Antibody Fv variants against the UPF0473 protein Helmi_02360

The target is Helmi_02360, a small, strongly acidic UPF0473 protein from Heliobacterium modesticaldum. The modelled site spans a helix, several largely hydrophobic strand residues and neighbouring loops rich in Asp and Glu.

Target sequence: MDQEQENIIVLTDEDGNELEFEELDRVEVDGKEYAILLPLDDEEDEAIILRVEYEENGEEVFSHIEDDEEWEKVADFWQELSEEDGEEE

Starting Fv: VH: QVQLVQSGAEVKKPGASVKVSCKASGYSFTVHNMHWVRQAPGQGLEWMGYINPEKGRTKYHQNFKDRVTMTRDTSISTAYMELSRLRSDDTAVYYCARDLGRSIIIGVFQYWGQGTTVTVSS VL: DIVMSQSPSSLSASVGDRVTITCKSSQSLFDFWYDKNLLAWYQQKPGKSPKLLIYWAKRLQSGVPDRFSGSGSGTDFTLTISSLQPEDFATYYCQQYYSGVTFGQGTKLEIK

The predicted pose of the binder on its target:
């Protein structure tokens, strides 16, 4: 392996523009899979959360989390994981 | 119980600098961005910028970007805001505020410090 | 900067009244990736730090009484207090967090 591949995901916005994201984490909550994605824009410091689903051919599909309670549950779960991993005192 | 405790009131002359501290407790300091917001007497709220405490990365509002420096000391869970070349219209209460979302939601302020009054007078 | 304009600048109302405060932004606050409007509302009492009431335009913060509600989308937003209580005397601020942070100029609510 000559070069380590970053975990980069390309998504399309509503205007058809392609944006690149670094996948920070992949988590499962209540039997559903979610991706934590950071835009590859050096002015962006804000990650997003998308639901991960699979088409019949195995391709990943990323979709918005429309339910606020679902979104909050995933965000809280990920924060709890980050606090456990980063807790040093 | 999350707490943000700021340093005490300051009186400064025009042209000086002020450094306000904000000591955080009750949460993992590096997980949430720390913002600074000021309020002149009888006026509204003015956002100054933030620091990401884990990486030390900052983002400043255009109006302050050449006069403000935000830093932190993770060993004592403390954020700092230094404003240089003070003018009389920098007289305000300066707040530190922790955002709600751990780099997921930036700019929504769930917890605020008690405020630090900075008076700039000749 | 995204300009946030609140109206009215001040109002007086009686306990039990329904109160409405509006906020307009100079550009849309809808964020495609969040599928939300990135607008928050704060309450500030004299001598105190602001208190978060609502984010995502409509999401009530935990511990905030349900007489507070937010509505609107795009550039037009409204904070409603359905039955005004004596402790609601305060100044209210809207705030965008779509691009940086800016606050409205505030609405001072006085109880008759």
């Amino acid at each position: 392996m000559d070069q380590e591949q970053e975990n980069i995901i390309v998504l399309t916005d509503e205007d058809g523009n392609e944006l690149e994201f670094e996948e920070l984490d992949r988590v499962e909550v209540d039997g559903k899979e979610y991706a934590i994605l950071l835009p590859l824009d050096d002015e962006e410091d804000e990650a997003i959360i998308l639901r991960v689903e699979y088409e019949e051919n195995g391709e990943e599909v990323f979709s918005h989390i429309e339910d606020d309670e679902e979104w909050e549950k995933v965000a809280d779960f990920w924060q709890e994981l980050s606090e456990e991993d980063g807790e040093e005192e | 119980q999350v707490q943000l405790v700021q340093s005490g009131a300051e009186v400064k002359k025009p042209g000086a600098s002020v450094k306000v501290s904000c000591k955080a407790s009750g949460y993992s300091f590096t997980v949430h961005n720390m913002h600074w917001v000021r309020q002149a007497p009888g006026q509204g709220l003015e956002w100054m910028g933030y620091i990401n405490p884990e990486k030390g990365r900052t983002k400043y509002h255009q109006n302050f970007k050449d006069r403000v420096t935000m830093t932190r000391d993770t060993s004592i869970s403390t954020a700092y805001m230094e404003l240089s070349r003070l003018r009389s219209d920098d007289t305000a209460v300066y707040y530190c505020a922790r955002d709600l979302g751990r780099s997921i939601i930036i700019g929504v302020f769930q917890y605020w410090g008690q405020g630090t009054t900075v008076t700039v007078s000749s | 900067d995204i300009v946030m304009s609140q109206s009215p600048s001040s109002l007086s109302a009686s306990v039990g009244d329904r109160v409405t405060i509006t906020c307009k932004s100079s550009q849309s606050l809808f964020d495609f990736w969040y599928d939300k409007n990135l607008l928050a509302w704060y309450q500030q009492k004299p001598g105190k730090s602001p208190k978060l009431l609502i984010y995502w335009a409509k999401r009530l913060q935990s511990g905030v009484p349900d007489r507070f509600s937010g509505s609107g989308s795009g550039t037009d937003f409204t904070l409603t207090i359905s039955s005004l209580q004596p402790e609601d005397f305060a100044t209210y601020y809207c705030q965008q967090y779509y691009s940086g942070v800016t606050f409205g100029q505030g609405t001072k609510l006085e109880i008759k």

All structures and outcomes are computed, and none has been confirmed by experiment. Numbering is sequential along each chain. Antibody residues are marked heavy or light, and unmarked numbered residues belong to the target. Each design is compared with the current lead, initially the starting Fv.

Light Arg59 to Tyr, in CDR-L2, ranks worse. The arginine lies against Glu72 on the target helix, whereas the tyrosine cannot be placed reliably. Removing a positive charge beside this acidic surface is a plausible cause.

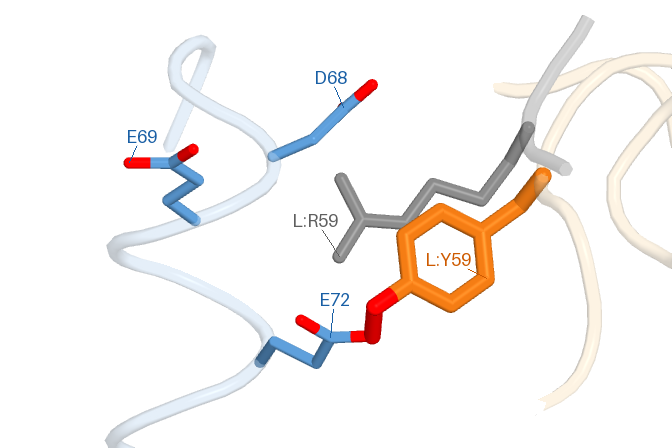
Light Arg59 to Tyr near target Asp68, Glu69 and Glu72, with the old side chain gray, the new one orange and target residues blue. Here and below, any dashes link polar atoms that lie close in one sampled model; the text counts only contacts that most of the models share.

With heavy Arg57 to Trp, in CDR-H2, predicted affinity falls. The arginine hydrogen bonds to the backbone of Asp42 and Glu43, while the tryptophan only grazes Asp45, and light Tyr34 loses its hold on Glu46. New contacts from CDR-H1 to Gln79 and Glu83 apparently do not compensate.

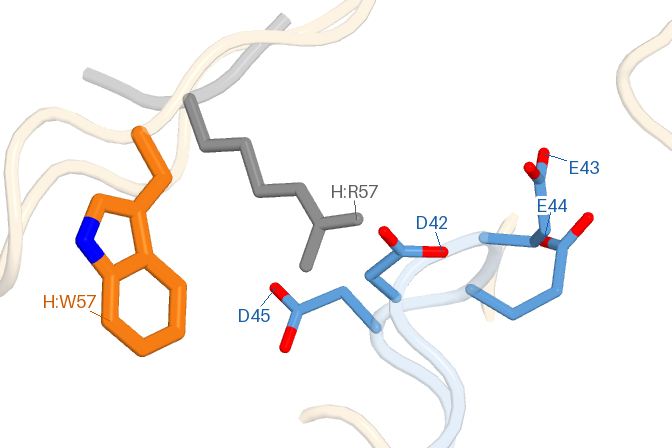
Heavy Arg57 to Trp beside target Asp42, Glu43, Glu44 and Asp45.

Light Asp35 to Leu, in CDR-L1, is predicted to diminish binding. The aspartate makes only marginal contact with Glu66 and the leucine's placement is uncertain, so the contacts leave the loss unexplained.

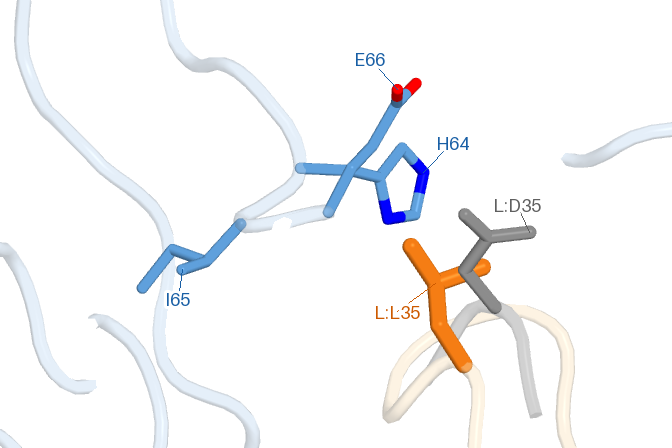
Light Asp35 to Leu near target His64, Ile65 and Glu66.

Heavy Ile104 to Val, in CDR-H3, ranks about the same and is not kept. Both side chains rest on Ile49 and Trp78, with valine exchanging Ala75 for Ala47 and Trp71. This hydrophobic patch seems to accept either branched residue.

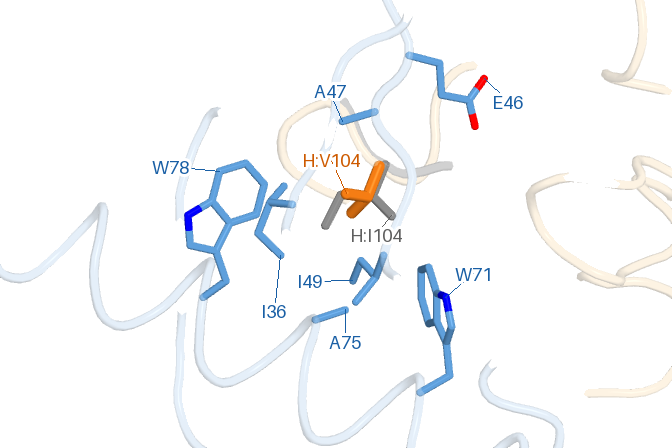
Heavy Ile104 to Val among target Ala47, Ile49, Trp71, Ala75 and Trp78.

Changing heavy Arg57 to Lys makes predicted affinity fall sharply. No dependable pose shows what replaces the backbone bonds to Asp42 and Glu43. Since the charge is preserved and tryptophan also does worse, the position probably favors arginine's guanidinium group, which can donate hydrogen bonds across a wider span.

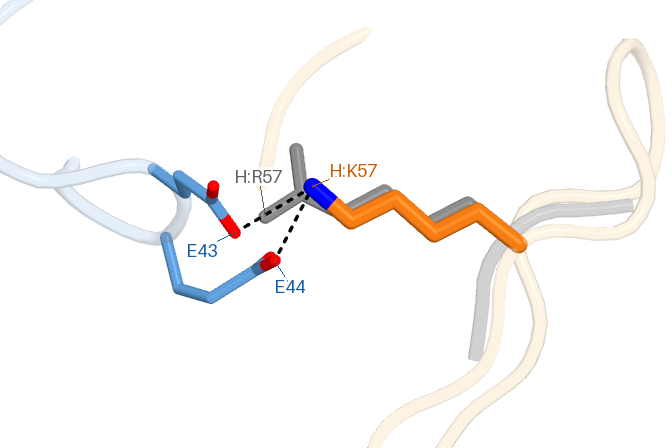
Heavy Arg57 to Lys near target Glu43 and Glu44, with the old binder overlaid on the new pose.

Light Lys36 to Arg, in CDR-L1, ranks far better and becomes the current lead. Arginine keeps the lysine's salt bridge to Asp68, adds hydrogen bonds to the backbone of Ile65 and Glu66, and lies against Trp71. Its broad, flat tip likely allows it to engage the target's loop and helix together.

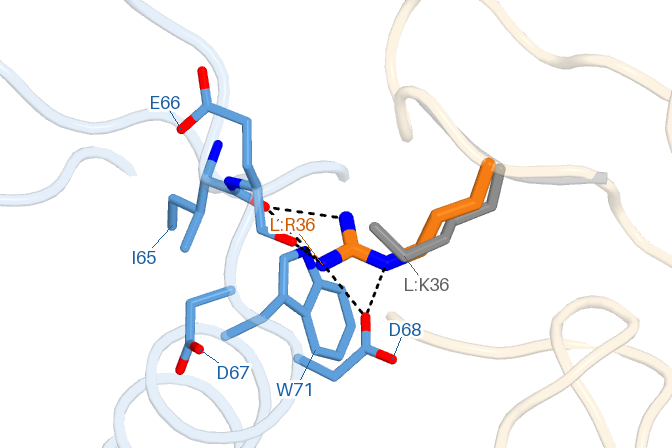
Light Lys36 to Arg with target Ile65, Glu66, Asp68 and Trp71.

Light Tyr55 to Arg, a framework substitution, ranks far worse. The tyrosine hydrogen bonds to Glu72, and the arginine has no trustworthy modelled position. Loss of that bond may contribute, even though the new charge complements the target.

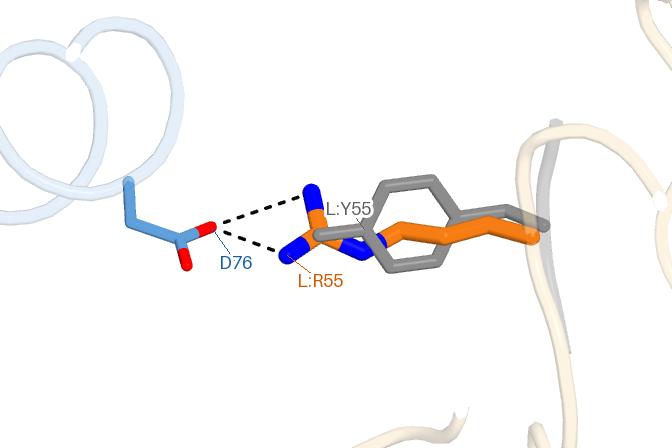
Light Tyr55 to Arg near target Asp76, with the old binder overlaid on the new pose.

With heavy Gly101 to Glu, in CDR-H3, predicted affinity rises slightly, and the substitution joins light Arg36 in the current lead. Either residue merely brushes Gln79, so direct contacts do not account for the small gain.

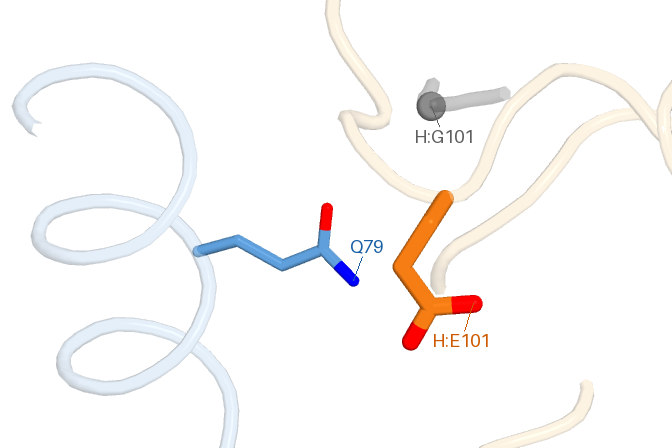
Heavy Gly101 to Glu near target Gln79, with the old binder overlaid on the new pose.

Heavy Ser103 to Arg, in CDR-H3, leaves predicted affinity essentially unchanged and is not retained. Serine hydrogen bonds to Gln79 through both side chain and backbone. Arginine instead reaches Leu24 and pairs its backbone with that of Ala47, which looks like an even trade in this setting.

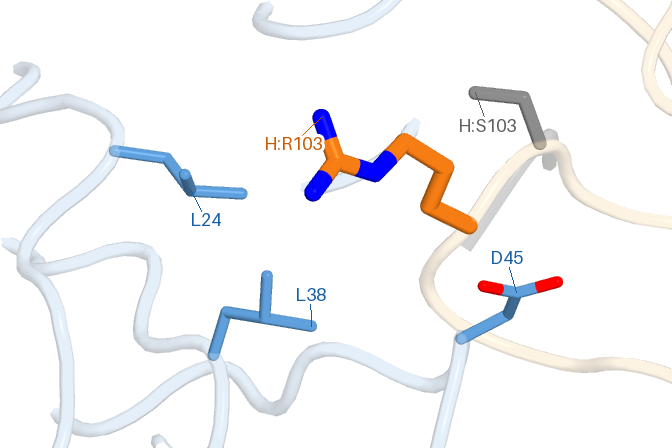
Heavy Ser103 to Arg near target Leu24, Leu38 and Asp45, with the old binder overlaid on the new pose.

Light Phe32 to Ser, in CDR-L1, is predicted to diminish binding greatly. The phenylalanine covers Asp13, Glu14 and His64, and its backbone hydrogen bonds to His64. Serine engages only Glu14, and light Tyr34 loses contact with Ile48. A new hydrogen bond to Glu14 seems a poor replacement for the ring's broad surface.

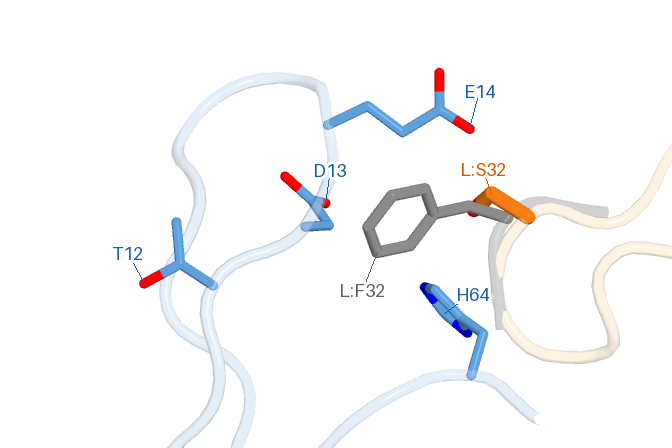
Light Phe32 to Ser beside target Asp13, Glu14 and His64.

Light Tyr55 to Arg, now in the presence of heavy Glu101, ranks worse. Here the arginine forms a salt bridge with Glu72 in place of the tyrosine's hydrogen bond, while heavy Arg57 loses its salt bridge to Asp45. Both results for this substitution suggest that tyrosine's shape suits the position better than an added charge does.

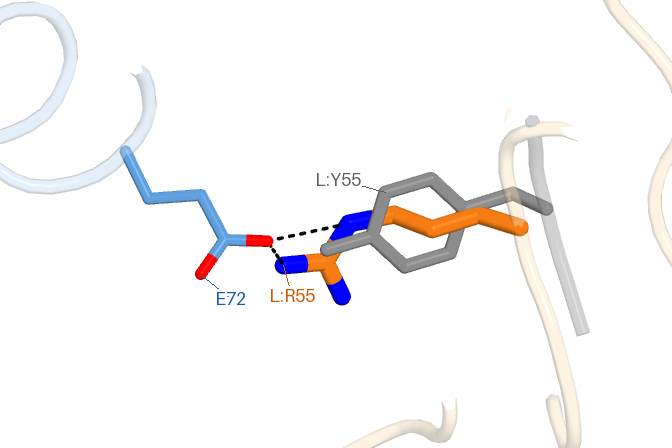
Light Tyr55 to Arg beside target Glu72.

For heavy Ile106 to Gly, in CDR-H3, the ranking hardly moves and the current lead stands. Side-chain contact with Asp45 and Glu46 gives way to a backbone hydrogen bond to Glu46. A hydrocarbon side chain may gain little from lying on this charged loop.

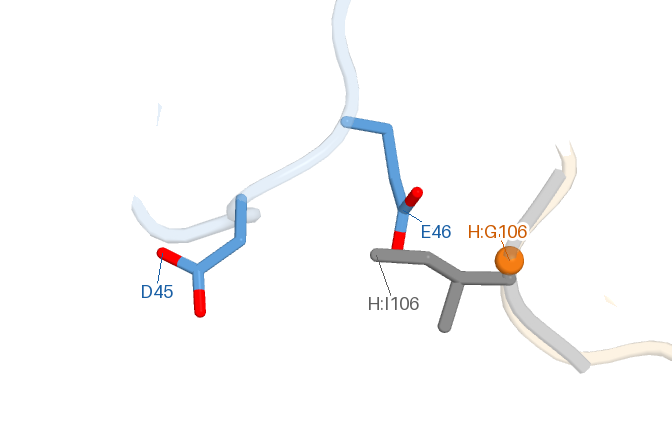
Heavy Ile106 to Gly beside target Asp45 and Glu46.

Light Arg59 to Val lowers predicted affinity. In the current lead, the arginine touches Asp68 and forms a salt bridge with Glu72. Valine retains only the Asp68 contact, and light Trp56 also parts from Glu72. Together with the tyrosine result, this points to a preference for a long, positive side chain.

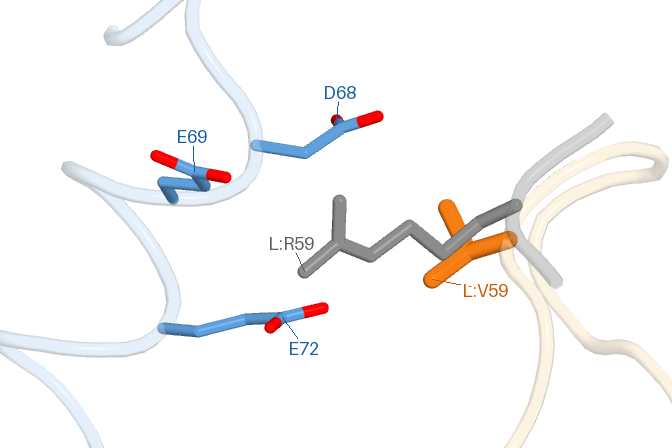
Light Arg59 to Val near target Asp68, Glu69 and Glu72.

Heavy Arg102 to Tyr, in CDR-H3, is predicted to boost binding and is carried into the current lead. Both residues lie along Glu72, Ala75 and Asp76. Tyrosine gives up the salt bridges to Glu72 and Asp76, but hydrogen bonds to Glu72 and adds contact with Trp71. The fit of a ring against this helix face appears to outweigh charge pairing.

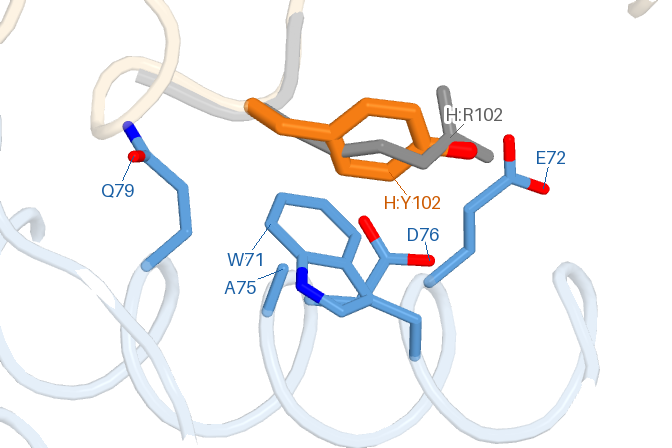
Heavy Arg102 to Tyr along target Trp71, Glu72, Ala75 and Asp76.

Heavy Ser103 to Arg, now next to heavy Tyr102, ranks worse. The Gln79 hydrogen bonds again give way to a backbone bond with Ala47, and the arginine rests on Trp78. Heavy Tyr102 also loses its contacts with Trp71 and Glu72. The cost may therefore depend on the neighbouring residue, although these contacts do not establish the cause.

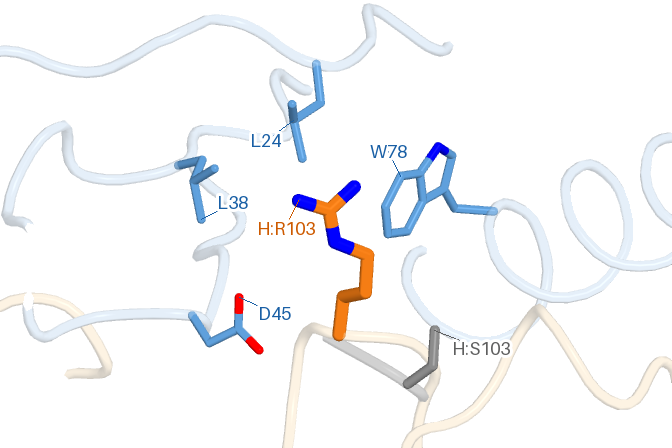
Heavy Ser103 to Arg near target Leu24, Leu38, Asp45 and Trp78, with the old binder overlaid on the new pose.

On changing heavy Tyr102 to Lys, predicted affinity falls. Lysine touches the same helix residues and forms a salt bridge with Asp76, but lacks the hydrogen bond to Glu72. Heavy Tyr50 also loses its bond to Asp45. With both arginine and lysine ranking below tyrosine, the position seems to prefer the aromatic side chain to a flexible cation.

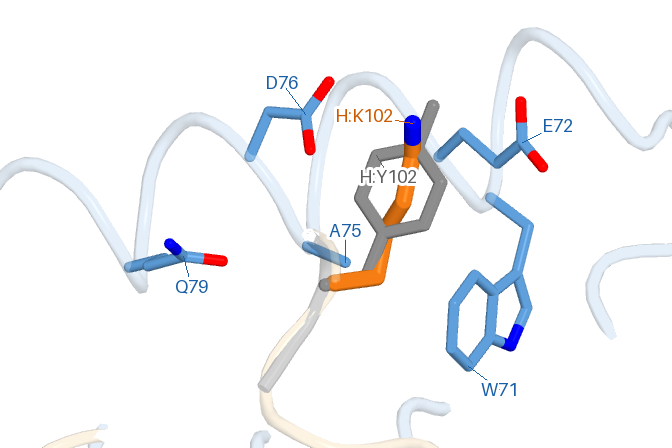
Heavy Tyr102 to Lys along target Trp71, Glu72, Ala75 and Asp76.

Heavy Val31 to Phe, in CDR-H1, ranks about level with the current lead and is not adopted. The ring keeps the valine's contacts with Ser82 and Glu83 but not Gln79. Heavy Tyr102 loses Trp71 and Glu72 here too, so that loss need not be costly. New hydrogen bonds from heavy Asn52 to Asp45 and heavy Ser103 to Ala47 may offset it.

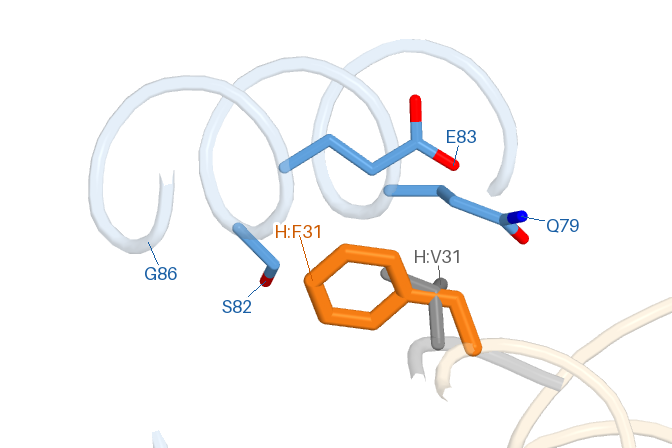
Heavy Val31 to Phe near target Gln79, Ser82 and Glu83.

Light Asp35 to Gly is predicted to diminish binding. The aspartate now leans on His64, despite lying near the like charge of Glu66, while glycine makes no lasting contact. Heavy Ile104 also loses contact with Trp78, and light Tyr34 with Glu46. Because leucine ranks worse too, aspartate may help shape CDR-L1.

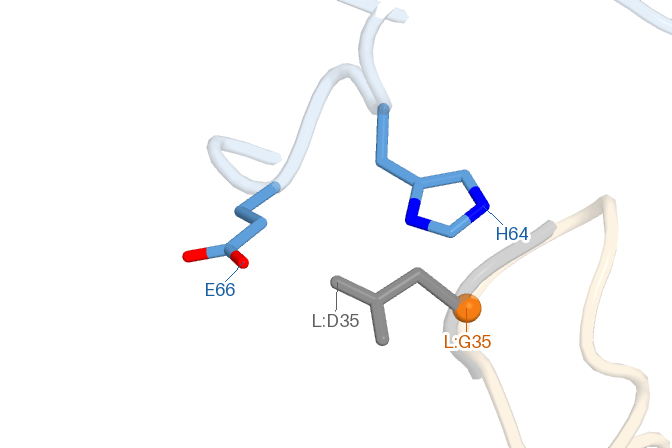
Light Asp35 to Gly near target His64 and Glu66.

The best design overall combines light Lys36 to Arg, heavy Gly101 to Glu and heavy Arg102 to Tyr. It ranks far better than the starting Fv, and its interface is predicted with confidence.

Final Fv: VH: QVQLVQSGAEVKKPGASVKVSCKASGYSFTVHNMHWVRQAPGQGLEWMGYINPEKGRTKYHQNFKDRVTMTRDTSISTAYMELSRLRSDDTAVYYCARDLEYSIIIGVFQYWGQGTTVTVSS VL: DIVMSQSPSSLSASVGDRVTITCKSSQSLFDFWYDRNLLAWYQQKPGKSPKLLIYWAKRLQSGVPDRFSGSGSGTDFTLTISSLQPEDFATYYCQQYYSGVTFGQGTKLEIK

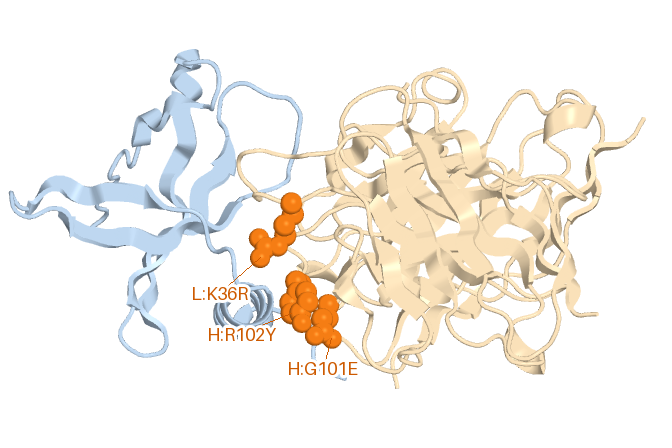
The final complex, with the target pale blue, the binder pale orange and side chains that differ from the start as orange spheres.

The predictions favor a binder that covers the target's hydrophobic residues and meets the surrounding acids with well-placed arginines. Light Trp33 covers Leu11, Leu19, Phe21 and Ile48, while light Tyr34 and light Trp56 contact Trp71, although none of these three is varied. Among the tested positions, the preferences are a branched aliphatic residue at heavy 104 against Ile49 and Trp78, a phenyl ring at light 32 by His64, and tyrosines at heavy 102 and light 55 near Glu72. Arginine is favored at light 36 for Asp68 and the nearby backbone, at heavy 57 for the acidic loop from Asp42 to Asp45, and at light 59 for Glu72. Glutamate is slightly preferred to glycine at heavy 101, and heavy 31 and heavy 106 tolerate the substitutions tried.

The predictions argue against lysine in place of arginine at light 36 or heavy 57, shrinking light Phe32 to serine, and replacing light Asp35 with leucine or glycine. They also discourage adding positive charge simply because the target is acidic, since cations at light 55, heavy 102 and heavy 103 rank no better, and usually worse, than the neutral residues in the final design.